# Mutating a nanobody against a Psychrobacter DUF3168 protein

The surface this nanobody covered on its target, a DUF3168 domain-containing protein from Psychrobacter, was mostly helical. A stretch near the N-terminus offered small and hydrophobic side chains, while a helical stretch much later in the chain presented lysine, glutamine and asparagine.

Target sequence: MDASKLIKSVLDPIVAGRVYPLKVPETAAAIVKGKPYIVYTPITSIDITTDDGHTGHERVPIQIDVYATTYGEANDTMKLALKQISNNIEGAAFDGRSPFPDPDLYRQTADIRIWGTIF

Starting nanobody (VHH): QVQLQESGGGLVQPGGSLRLSCAASGSTSSIYRMGWYRQDPGKGRELVALIFSSGFEEYAGSVKGRFTISRDNAKNTVYLEMSSLKPEDTAVYYCNARSLDRDGNVYDFWGQGTQVTVSS

All structures were computer models, and the effects on binding were predicted from them rather than measured. Numbering runs sequentially along each chain, with no antibody scheme. Each mutant was built from and compared with the reference, meaning the best design up to that point.

At the start, the nanobody's CDR2 residues F52, S54 and F56 covered the target's N-terminal helix. Y32 in CDR1 and L100 in CDR3 each spanned target P13 and Q84, while other CDR3 residues reached target K83 and N87.

## N105D

N105D ranked better than the starting design. In CDR3, N105 had hydrogen-bonded to target K83, and the aspartate turned this into a salt bridge. Adding a complementary charge with almost no change in shape probably explained the gain, although nanobody Y32 stopped packing against target Q84. This mutant became the reference.

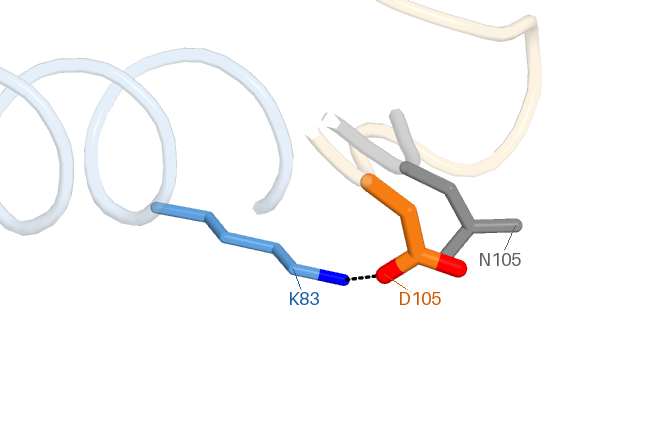
N105D beside target K83, with the old side chain in gray, the new one in orange and the target in blue. Each close-up shows one of several predicted models, with close polar atoms joined by dashes; the text counts only contacts that most of the models share.

## F52L, R98I and R102P

Combining F52L, R98I and R102P was predicted to impair binding severely. F52 had rested on target L6, S9 and V10, R98 had hydrogen-bonded to the backbone of target N87, and R102 in CDR3 had only grazed target L80. The mutant could not be placed reliably on the target. The missing ring, the missing donor or a proline-constrained loop could each have contributed.

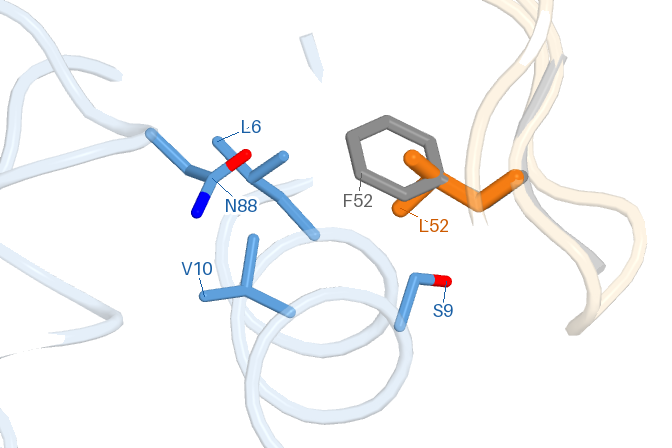
F52L overlaid on the earlier pose, with target L6, S9, V10 and N88.

## R98P

On its own, R98P ranked far worse. Proline cannot replace arginine's hydrogen bond to the target N87 backbone, and it may also have distorted the base of CDR3. With no dependable model of the complex, both explanations remained inferences.

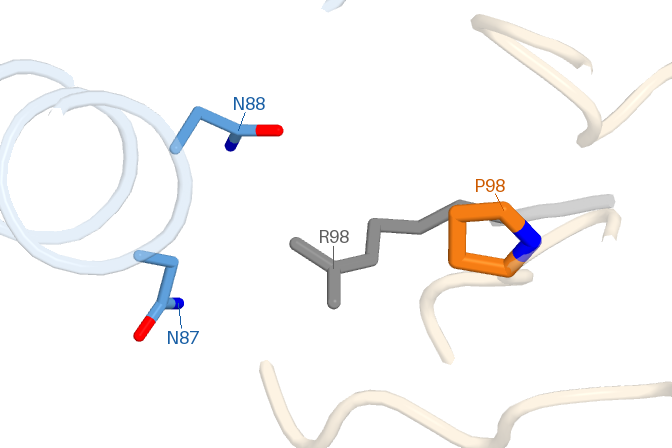
R98P superimposed on the earlier pose, near target N87 and N88.

## Y32R

Y32R brought a large predicted loss of binding. The CDR1 tyrosine had lain against target P13 and N88 and hydrogen-bonded to Q84 and N88. Arginine can donate hydrogen bonds too, but its flexible, charged chain was probably a poor substitute for a ring against proline. Its own placement was uncertain.

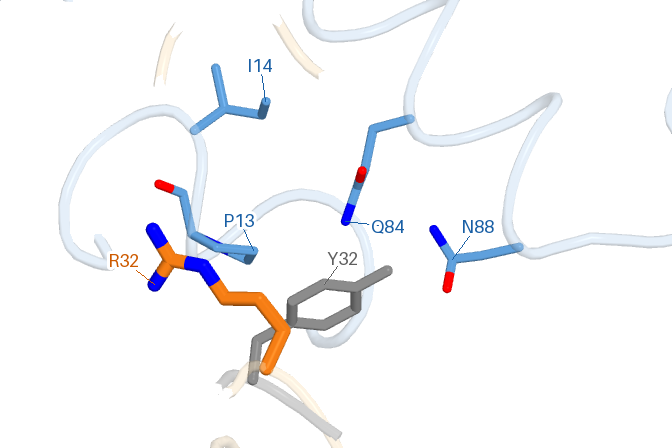
Y32R laid onto the earlier pose, with target P13, I14, Q84 and N88.

## R33H

The neighbouring CDR1 mutation, R33H, also ranked far below the reference. R33 had made only marginal contact with target N88, and the mutant had no well-defined binding mode. The contacts did not explain so large a drop.

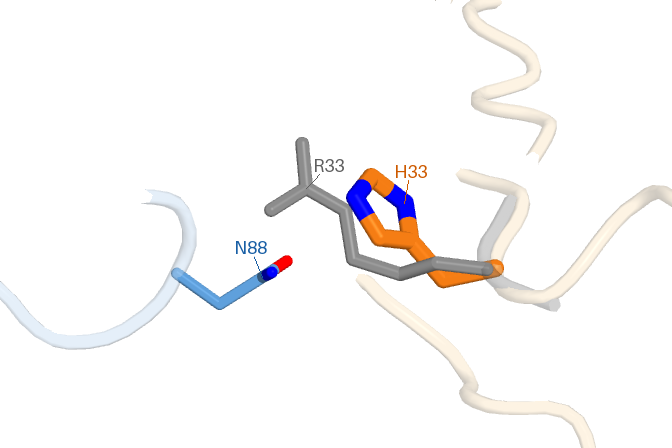
R33H overlaid on the earlier pose, next to target N88.

## L100F, D105T and V106A

The CDR3 triple mutant L100F, D105T and V106A ranked much worse. In the reference, L100 had packed against target P13 and Q84, D105 had paired with K83, and V106 had leaned on N87. The mutations added bulk, removed a charge and shortened a packing side chain all at once. No reliable pose emerged, and the effects could not be separated.

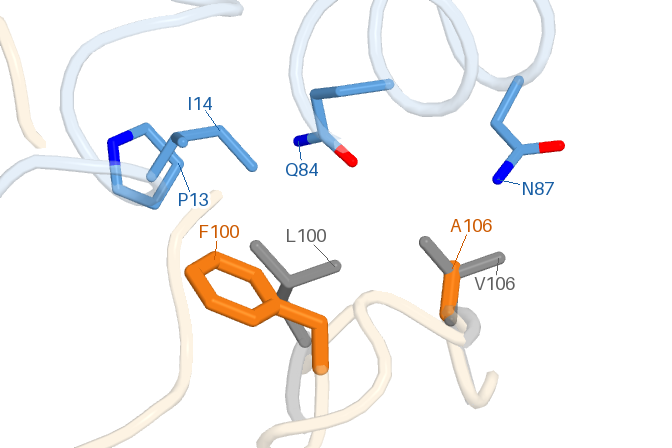
L100F and V106A on the earlier pose, with target P13, I14, Q84 and N87.

## R98L

R98L was predicted to impair binding greatly, and its docking was uncertain. Leucine is much easier on a backbone than proline, yet its side chain is equally unable to hydrogen-bond to target N87. Together, the two single mutants suggested that arginine's reach and polar tip mattered here.

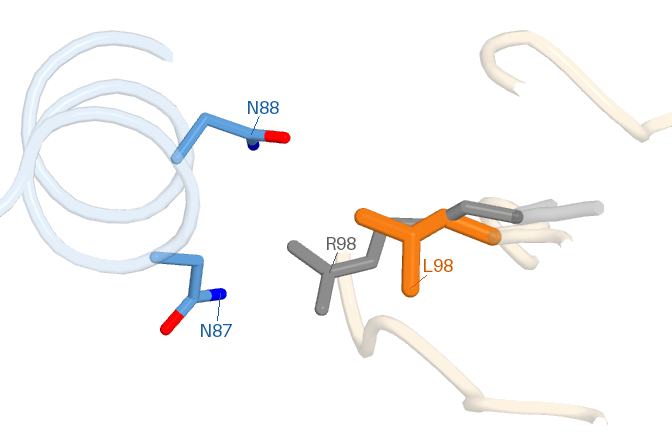
R98L with target N87 and N88.

## D105R

Reversing a charge with D105R gave a far worse ranking. The aspartate's salt bridge to target K83 was no longer possible, and a longer, positive side chain would be expected to repel that lysine. This agreed with N105D, although the arginine could not be positioned with confidence.

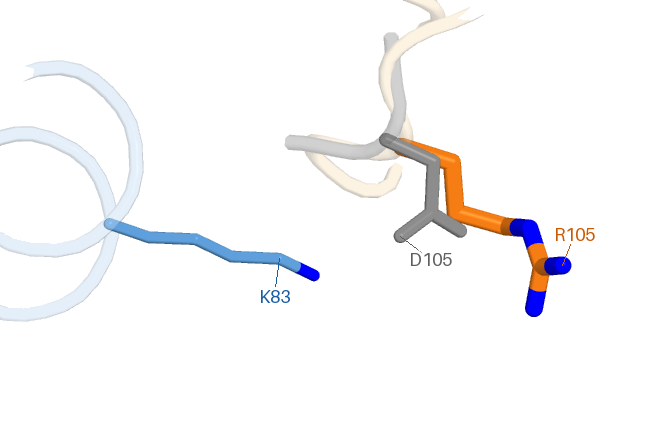
D105R with target K83.

## R33Q, L100E and V106A

Together, R33Q, L100E and V106A ranked far worse and yielded no trustworthy pose. R33 had only brushed target N88, whereas L100 had covered P13 and Q84 and V106 had met N87. A carboxylate near the nonpolar P13 could have been costly, but the other mutations might equally have been responsible.

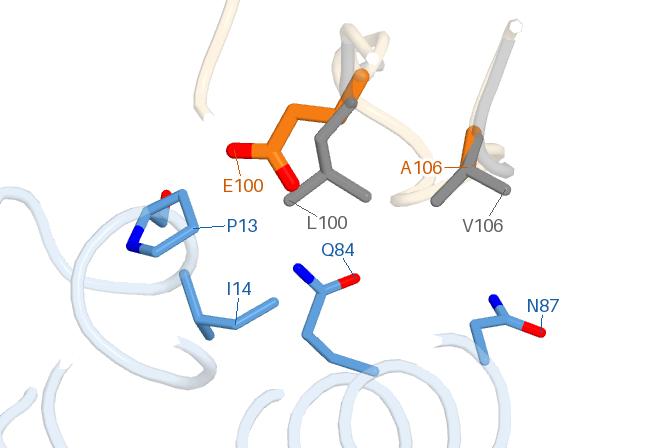
L100E and V106A overlaid on the earlier pose, with target P13, I14, Q84 and N87.

## F56I

Predicted binding fell sharply with F56I. The reference's CDR2 phenylalanine had packed against target K5 and L6. Isoleucine is also hydrophobic, but it is shorter and branched near the backbone, so it may have covered this helix less well than a flat ring. The model was too uncertain to show new contacts.

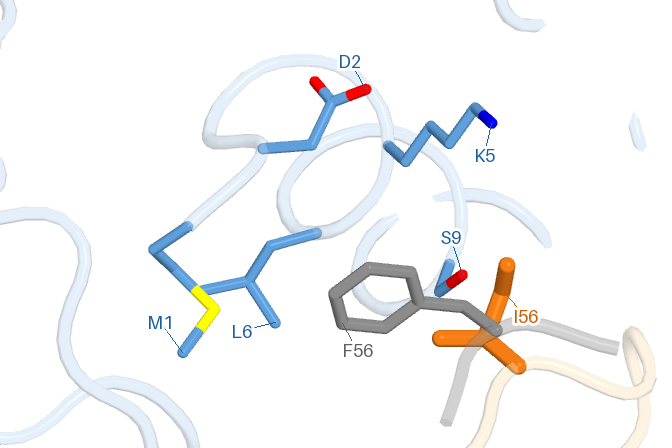
F56I with target M1, D2, K5, L6 and S9.

## F56Y

At the same position, F56Y was predicted to improve binding. Tyrosine kept the packing against target K5 and L6, also lay against D2 and S9, and hydrogen-bonded to the D2 backbone. The likely advantage was a retained ring with a hydroxyl able to reach the N-terminal loop. The new reference carried N105D and F56Y.

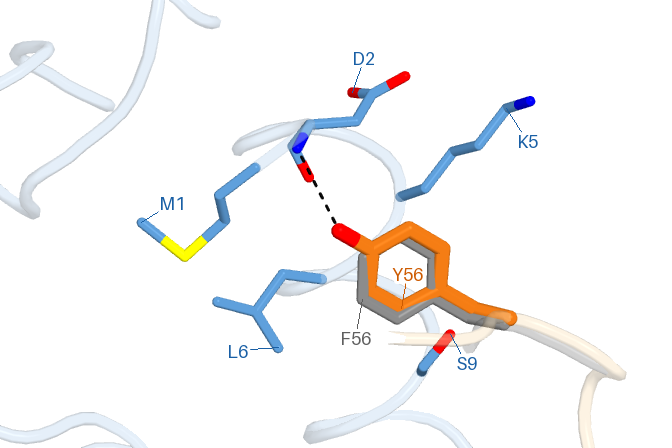
F56Y with target M1, D2, K5, L6 and S9.

## Y56L, R98Y and G104E

The mutant carrying Y56L, R98Y and G104E ranked far worse. It gave up the ring on the target's N-terminal helix and the arginine that by then hydrogen-bonded to both target N88 and the N87 backbone. It also added a side chain at CDR3 G104, which had skirted target L80, K83 and N87. The pose was unresolved, and no single mutation could be blamed.

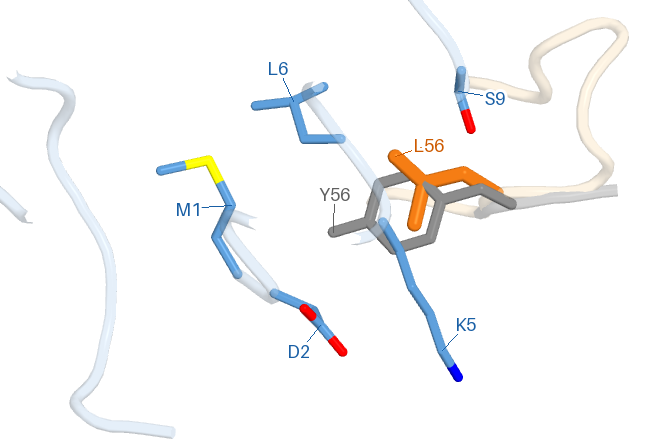
Y56L superimposed on the earlier pose, with target M1, D2, K5, L6 and S9.

## Y56F, D103N and G104N

Y56F, D103N and G104N were jointly predicted to impair binding heavily. Returning to phenylalanine removed the hydroxyl that had reached target D2. In CDR3, D103 and G104 had only lightly touched the region around target L80 and K83, so any harm there might have come from lost charge or altered loop shape. No convincing complex was available to check this.

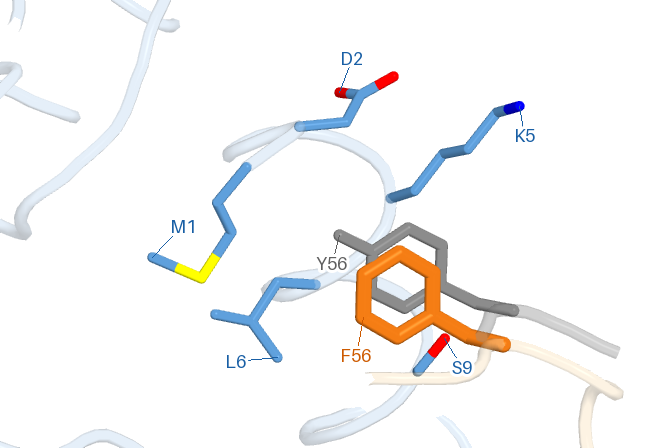
Y56F with target M1, D2, K5, L6 and S9.

## F52W, S54N and L100M

The combination of F52W, S54N and L100M ranked better. W52 retained phenylalanine's packing against target L6, S9 and V10, and its larger ring extended to N88, linking the two helical stretches. N54 kept serine's contacts with target S9 and added a hydrogen bond to D12. M100 stayed on target P13 but exchanged Q84 for the hydrophobic I14, a plausible match for methionine.

Nanobody Y56 meanwhile lost its packing against target D2. The gain could not be assigned to one mutation, and all three entered the reference.

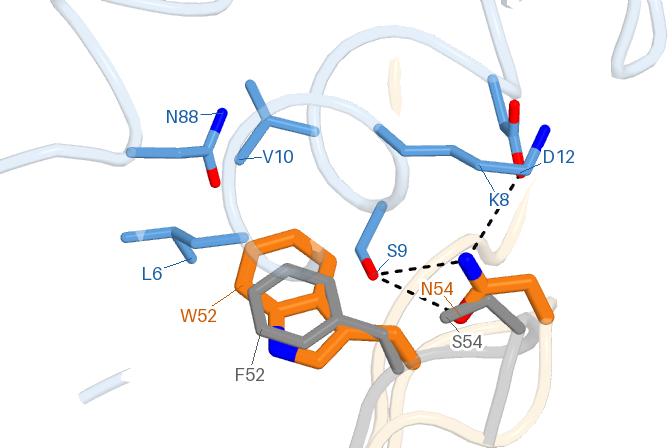
F52W and S54N with target L6, K8, S9, V10, D12 and N88.

## M100A

M100A ranked far worse than this new reference. Methionine had lain across target P13 and I14, whereas alanine managed only a glancing contact with Q84. The patch appeared to need a nonpolar side chain long enough to reach it, and M100 stayed.

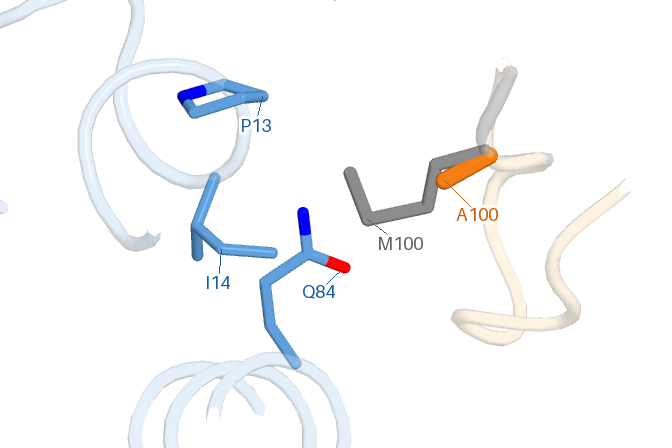
M100A with target P13, I14 and Q84.

## N54G

N54G left the ranking essentially unchanged. Glycine lost the hydrogen bonds to target S9 and D12 and made no consistent contact, while nanobody Y56 regained its packing against target D2. Either that compensated, or the hydrogen bonds were worth little, as is common where water competes for them. The reference kept N54.

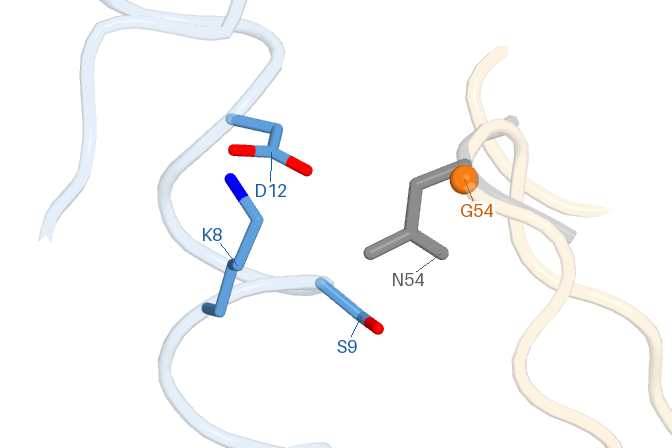
N54G with target K8, S9 and D12.

## The design with F52W, S54N, F56Y, L100M and N105D

Best design overall: QVQLQESGGGLVQPGGSLRLSCAASGSTSSIYRMGWYRQDPGKGRELVALIWSNGYEEYAGSVKGRFTISRDNAKNTVYLEMSSLKPEDTAVYYCNARSMDRDGDVYDFWGQGTQVTVSS

This nanobody ranked far better than the start, and its interface was modelled with moderate confidence. In the final model, the backbone of nanobody D103 also hydrogen-bonded to target K83. R98 bonded to target N88, but its earlier bond to N87 was not evident, nor was the one from Y56 to target D2, so those details deserve caution.

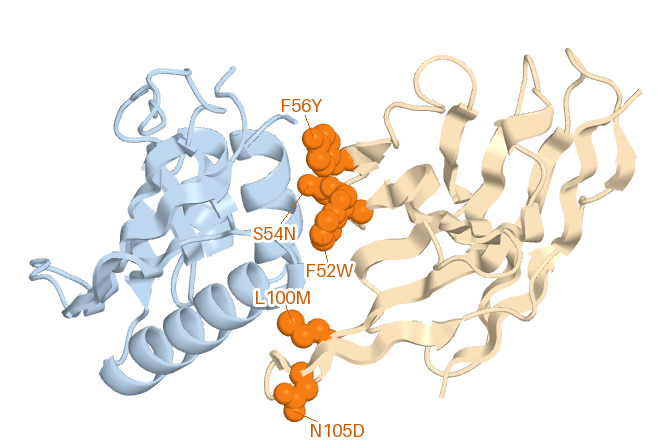
The final complex, with the target in pale blue, the nanobody in pale orange and the mutated side chains as orange spheres.

## What the predictions favored

On the target's N-terminal helix, the predictions favored aromatic side chains: nanobody W52 over L6, S9 and V10, and Y56 over K5, L6 and S9. Around target P13 and I14, they favored Y32 and a long nonpolar residue at 100. The polar stretch was best matched by R98 donating hydrogen bonds near target N87 and N88, and by aspartate at 105 facing K83. Nanobody V106 packed against target N87 but was never tested alone, while position 54 tolerated losing its side chain.

The clearest things to avoid were arginine at 32 or 105, isoleucine in place of the ring at 56, leucine or proline at 98, and alanine at 100. The predictions also favored keeping R33, despite how little of the target it touched.